Side-chain substitutions in a minibinder against an archaeal ferredoxin

The starting design was a 77-residue minibinder that set one helix and two strands against the helices and loops of a zinc-containing ferredoxin from Archaea.

Target sequence: MGIDPDFAKKRQKVGTHAGHDVWGPVEPPTKLGIHGTRVAVDFDICIADGACIEVCPVSVYEWLETPGHPTSNKKADPVRENDCICCLACETACPVQAIKVSPP

Starting binder sequence: SNGNVKMKMTFKLANGEKVIEYEMPGMTEKQVERAKDAERKAAKLLAKRMNAEVEVIMEEEHDGEVRKTVMKVPPPN

Backbone model:
Amino acid sequence: MGIDPDFAKKRQKVGTHAGHDVWGPVEPPTKLGIHGTRVAVDFDICIADGACIEVCPVSVYEWLETPGHPTSNKKADPVRENDCICCLACETACPVQAIKVSPP
Amino acid sequence: SNGNVKMKMTFKLANGEKVIEYEMPGMTEKQVERAKDAERKAAKLLAKRMNAEVEVIMEEEHDGEVRKTVMKVPPPN
Repeated sequence: MGIDPDFAKKRQKVGTHAGHDVWGPVEPPTKLGIHGTRVAVDFDICIADGACIEVCPVSVYEWLETPGHPTSNKKADPVRENDCICCLACETACPVQAIKVSPP
Repeated sequence: SNGNVKMKMTFKLANGEKVIEYEMPGMTEKQVERAKDAERKAAKLLAKRMNAEVEVIMEEEHDGEVRKTVMKVPPPN
């Protein structure tokens, strides 16, 4: 349960968004894949709780609208993943474990 | 930049324990404090969600000096 920590070994990069990789499969609007690599959010797990945005000290995330997706109509998009200081607070706080941070 | 900082944070929860460990080259003292503040916020959210006390044990090693801080976050009521 939660994001697969080995997603980069199993999934293919199928696109980019806001300068970050998108890991497939992607079949909009119901399958949106994993967004980001250094800070990865599984959009098919994310429920738009907002804890990650609240705790992040460097504002990695922005809300992205995802109309028609079954778990929520918005996702925490890791648009500034390269600013991450690897504190892991977002992983700690996410109630559905949708986030994986990869230390540099 | 003060070189490597080793950080271990243990969250004692009503349903178990969560341990976070990291070592970061080049993490400044200001970045360390930001990380600690972020984990305090995470602990507060956990205490509220679980309606239970969360204990956080922070152990940091900076240039060979080890510091241990214990914080207990009460439930919101």

Along the binder helix, Arg34 and Ala38 lay against target Pro57, Ala35 against Cys87, and Lys41 against Val55. Binder Glu39, Ala42 and Leu45 covered target Ala89, Thr92, Ala93, Ala51 and Glu54, while binder Arg49 formed a salt bridge with target Asp49. From the strands, Phe11, Ile20 and Tyr22 met target Cys87, Leu88 and Thr92.

All structures and changes in binding were computed, with none measured. Each design was made from, and compared with, the best so far, called the reference.

The first design, Ala38Thr with Lys41Gln, was computed to be unfavorable. Threonine kept target Pro57 and reached Ile85, while glutamine left target Val55 for Pro57. The binder shifted and its strand contacts rearranged, perhaps to accommodate the branched threonine.

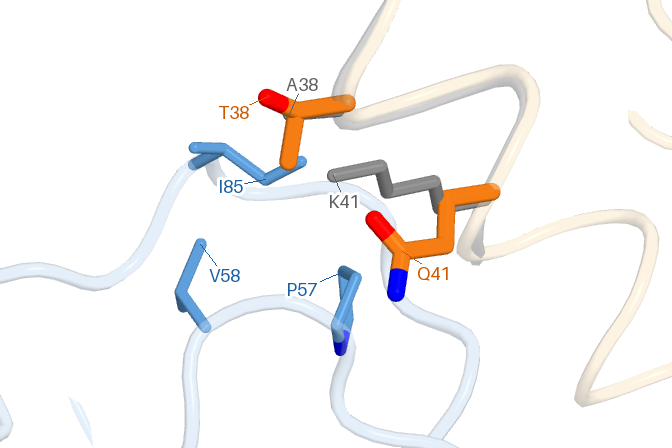
Ala38Thr and Lys41Gln near target Pro57, Val58 and Ile85, overlaid in the new pose, with old side chains gray, new ones orange and target residues blue. Only one of the repeated predictions is pictured each time, with dashes for its possible hydrogen bonds; the text follows the consensus of the predictions, so the two can differ.

With Lys18Gln and Ala38Val, predicted binding was much weaker. Binder Lys18 had only grazed target Glu91 and Thr92, whereas Ala38 had rested on target Pro57. No reliable complex emerged, so crowding by valine was only a plausible explanation.

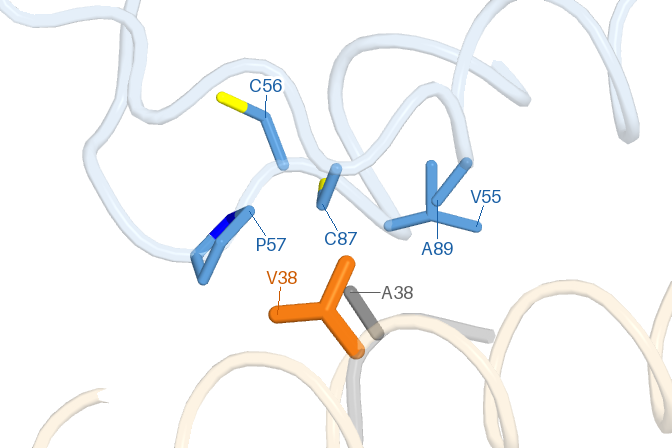
Ala38Val superimposed on the reference pose, near target Val55, Pro57 and Ala89.

Asn2Gly with Met24Ile left predicted binding about the same. Binder position 2, in a loop, made no lasting contact either way. On the second strand, isoleucine settled against target Cys86, which methionine had only brushed, without evident benefit.

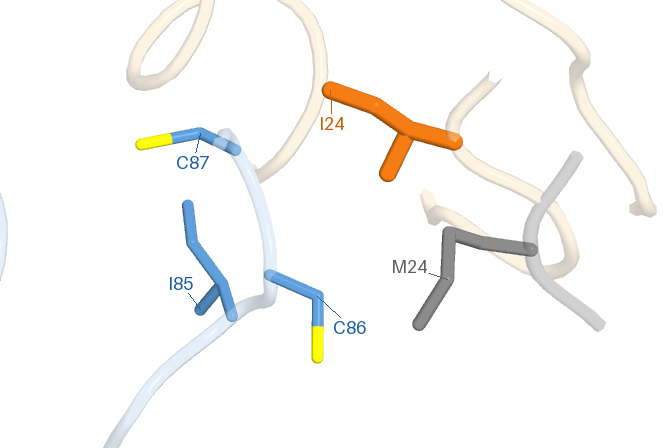
Met24Ile beside target Ile85, Cys86 and Cys87, overlaid in the new pose.

Met24Leu with Leu45Phe was computed to be neutral. Leucine at 24 hardly reached the target. The ring at 45 kept target Ala51 and Glu54 and added Val55, but binder Glu39 lost its hydrogen bond to target Thr92, so gains and losses may have cancelled.

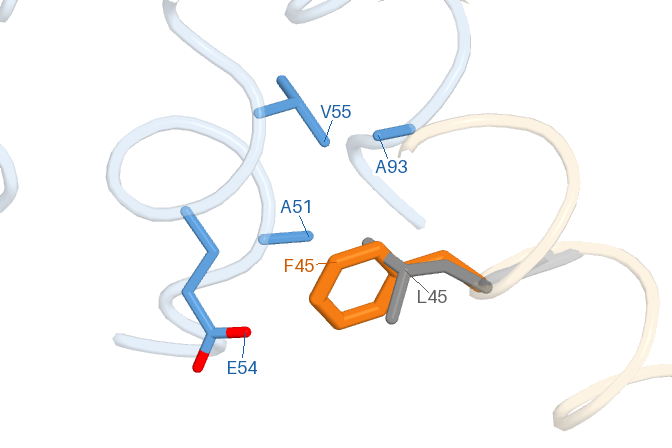
Leu45Phe among target Ala51, Glu54, Val55 and Ala93.

The design carrying Phe11Asn and Ala35Leu was expected to be a weaker binder, and its placement was uncertain. A polar amide replaced the ring that had covered target Thr92, and a bulkier side chain replaced the methyl group facing target Cys87. Either could have been responsible.

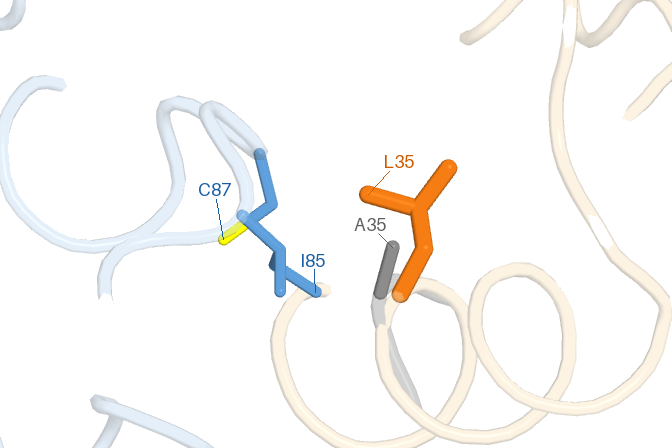
Ala35Leu beside target Ile85 and Cys87.

Ala38Arg with Glu39Phe was computed to be strongly unfavorable. Arginine brought length and charge to the site beside target Pro57, and phenylalanine could not reproduce glutamate's hydrogen bonds to target Thr92 and the Ala89 backbone. No dependable structure was available to separate these effects.

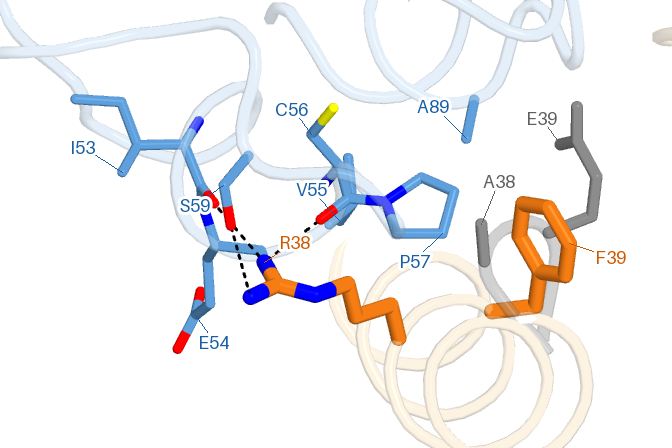
Ala38Arg and Glu39Phe near target Val55, Cys56, Pro57 and Ala89.

Ile20Ala and Ala38Glu made predicted binding much weaker and left the pose undefined. Alanine removed most of the side chain that had covered target Leu88 and Thr92. Glutamate may have been costly to bury against the nonpolar ring of target Pro57.

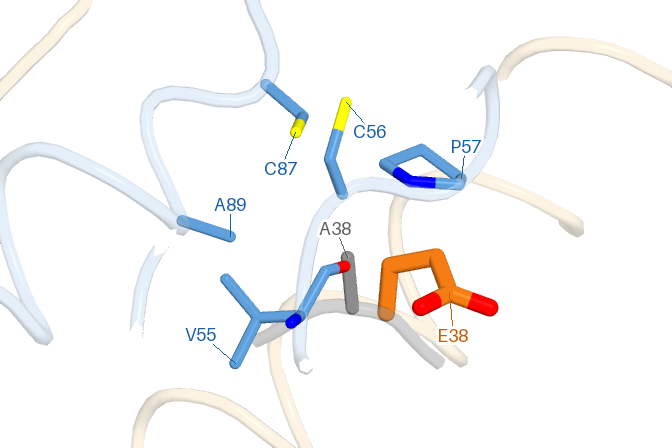
Ala38Glu near target Val55, Pro57, Cys87 and Ala89.

Arg34Val with Arg49Phe produced little change in predicted binding. Valine retained the contact with target Pro57. Phenylalanine stayed on target Pro95 but gave up the salt bridge to Asp49 and a hydrogen bond to the Ala93 backbone. New contacts, including a hydrogen bond from binder Lys18 to the backbone of target Glu91, may have compensated.

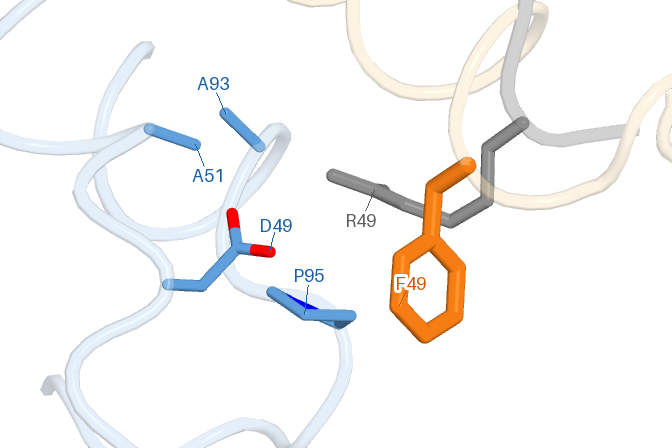
Arg49Phe among target Asp49, Ala51, Ala93 and Pro95.

The Ala38Leu and Arg49Asn design was expected to be a much weaker binder. It could not be placed reliably, but leucine probably crowded target Pro57, and the short, neutral asparagine could not form arginine's salt bridge.

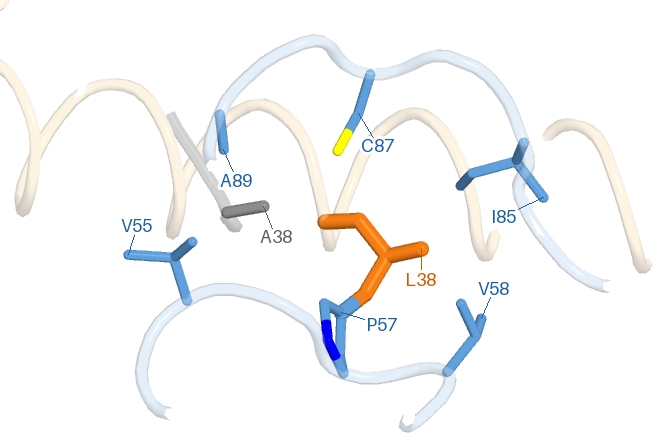
Ala38Leu near target Val55, Pro57, Ile85 and Cys87.

Gln31Lys with Arg49Val was computed to be highly unfavorable, and the binding mode was unresolved. Binder Gln31 had scarcely touched target Ile85, so the likelier cause was valine, which offered neither arginine's polar bonds nor phenylalanine's broad face for target Pro95.

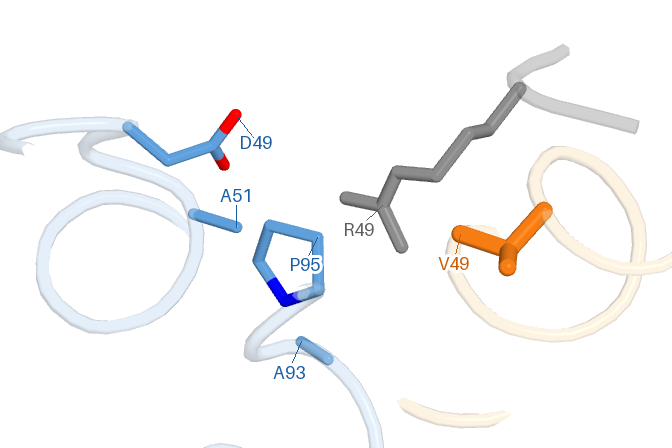
Arg49Val near target Asp49, Ala93 and Pro95.

For Lys18Arg with Ala42Arg, predicted binding was far weaker. The loop substitution conserved charge at a marginal contact, whereas the helix substitution put a long, charged group where a methyl had met target Thr92 and Ala93. The latter seemed more disruptive, although there was no trustworthy pose to confirm it.

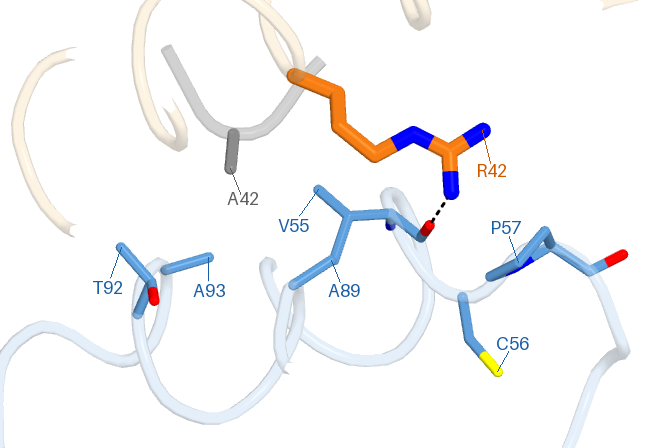
Ala42Arg near target Val55, Ala89, Thr92 and Ala93.

Ile20Ser with Met24Lys was computed to be favorable, and this design replaced the start as the reference. Serine exchanged packing on target Leu88 and Thr92 for a hydrogen bond to Thr92, and lysine, whose stem is nonpolar, lay against target Cys86. Binder Gln31 and Ala42 gained contacts with target Ile85 and Ala89, respectively, while binder Ala35 left target Cys87 and binder Glu39 lost its bond to target Thr92. Neither substitution could be credited alone.

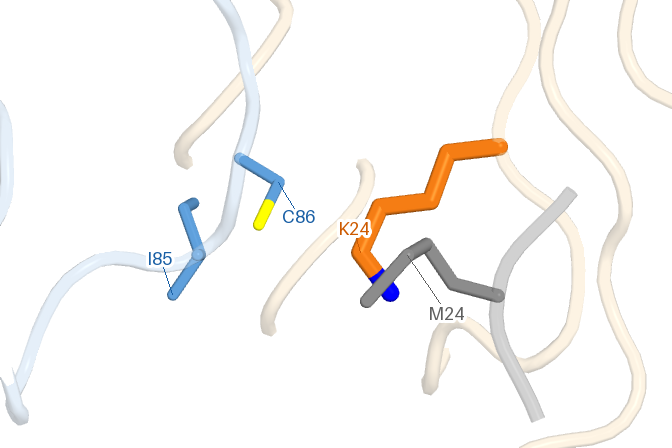
Met24Lys beside target Ile85 and Cys86, overlaid in the new pose.

Adding Leu45Ile and Arg49Asn gave weaker predicted binding. Isoleucine kept target Ala51 and Glu54 and added Ala93. Asparagine, however, only skimmed target Ala93 and Pro95, which arginine had engaged, suggesting that it was too short. The hydrogen bond from binder Ser20 also disappeared.

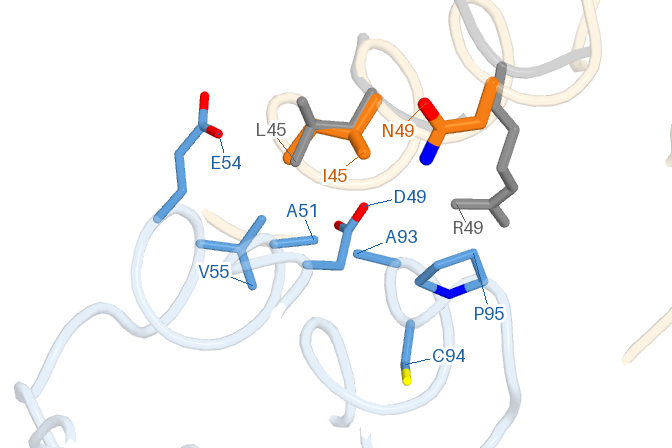
Leu45Ile and Arg49Asn near target Ala51, Glu54, Ala93 and Pro95.

The design with Phe11Leu and Ala42Leu was expected to be a stronger binder and became the reference. Position 11 lost contact with target Thr92, while leucine at 42 kept target Ala89 and Thr92 and extended to Ala93, a methyl-rich patch that plausibly suited an aliphatic side chain. Binder Arg34 reached target Val58 and binder Arg49 regained the salt bridge missing from the previous reference, although binder Ser20 and Glu39 lost their contacts. The gain belonged to the pair.

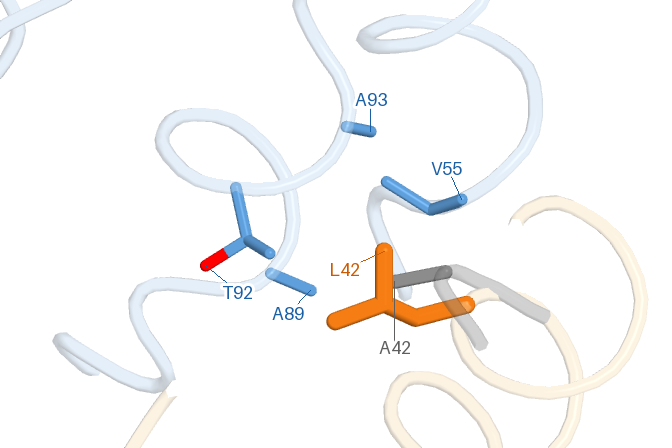
Ala42Leu among target Val55, Ala89, Thr92 and Ala93.

Lys24Ile with Ala38Glu was computed to be very unfavorable and yielded no convincing complex. The original residues had touched target Cys86 and Pro57, respectively. Because isoleucine at 24 had been tolerated earlier, glutamate was the more probable cause.

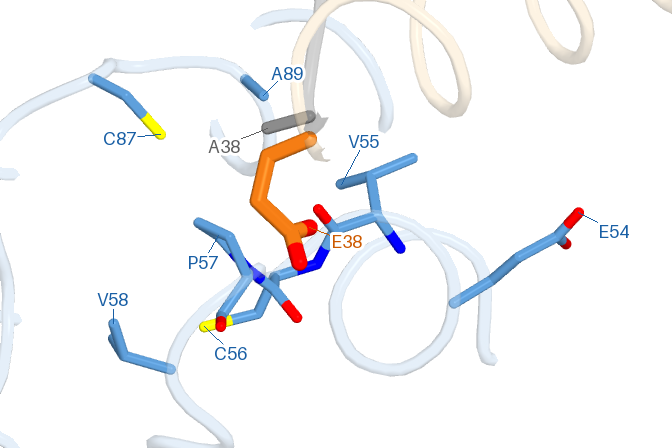
Ala38Glu superimposed on the reference pose, near target Val55, Pro57 and Cys87.

With Ala38Ile and Arg49Leu, predicted binding was much weaker and the pose uncertain. Isoleucine added branched bulk where alanine had fitted against target Pro57, and leucine could not make the polar bonds to target Asp49 and Ala93. Both may have contributed.

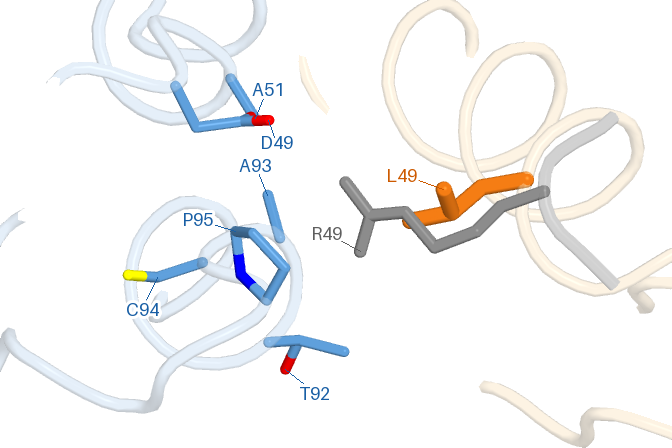
Arg49Leu superimposed on the reference pose, near target Asp49, Ala93 and Pro95.

Leu11Met with Glu39Phe was expected to give a much stronger binder, and both were carried forward. Neither old side chain had a steady target contact, nor did methionine, but phenylalanine lay against target Cys87. Binder Tyr22 moved its hydrogen bond from the backbone of target Cys87 to that of Cys86 and also packed there. An aromatic ring suits a sulfur-containing surface, although methionine may have helped within the binder. The earlier loss with Glu39Phe could have reflected its partner, Ala38Arg, or the hydrogen bonds glutamate still made then.

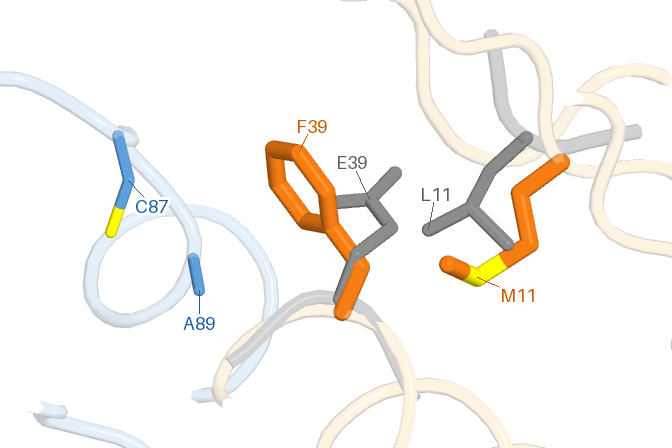
Glu39Phe and Leu11Met with target Cys87 and Ala89.

Arg34Val with Arg49Tyr was computed to be strongly unfavorable, with no well-defined pose. Binder Arg34 had covered target Pro57 and Val58, and binder Arg49 had held target Asp49, Ala93 and Pro95. A similar pair with phenylalanine had been neutral in the starting design, and the contacts did not explain the difference.

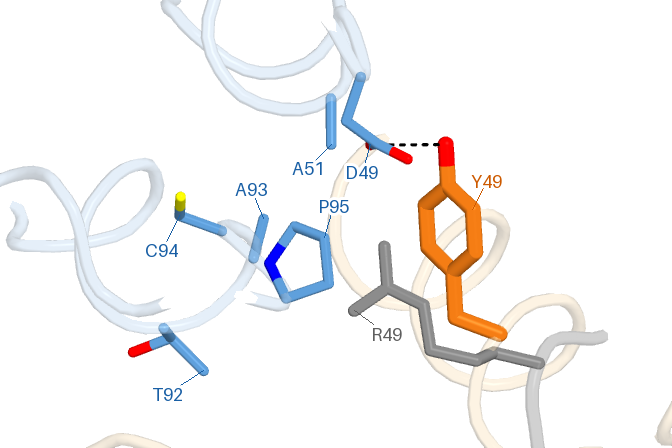
Arg49Tyr near target Asp49, Ala93 and Pro95.

The best design overall combined Phe11Met, Ile20Ser, Met24Lys, Glu39Phe and Ala42Leu. Its interface was confidently modelled, and its predicted binding was much stronger than that of the start.

Final binder sequence: SNGNVKMKMTMKLANGEKVSEYEKPGMTEKQVERAKDAFRKLAKLLAKRMNAEVEVIMEEEHDGEVRKTVMKVPPPN

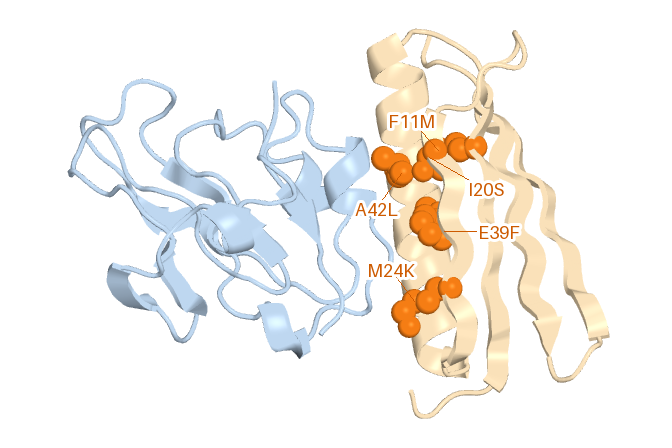
The final complex, with the target pale blue, the binder pale orange and side chains that differ from the start as orange spheres.

Against this target, the predictions favored a binder helix with a largely nonpolar center: alanine at 38 on target Pro57, phenylalanine at 39 on target Cys87, and leucine at 42 across target Ala89, Thr92 and Ala93. Binder Arg34, Lys41 and Leu45 supplied flanking contacts, and binder Tyr22 and Lys24 held the target loop around Cys86. Position 49 was best left as arginine, paired with target Asp49, with phenylalanine the only replacement tolerated. Although substitutions always came in pairs, the predictions argued against anything larger than alanine at 38, arginine at 42, and short or aliphatic side chains at 49.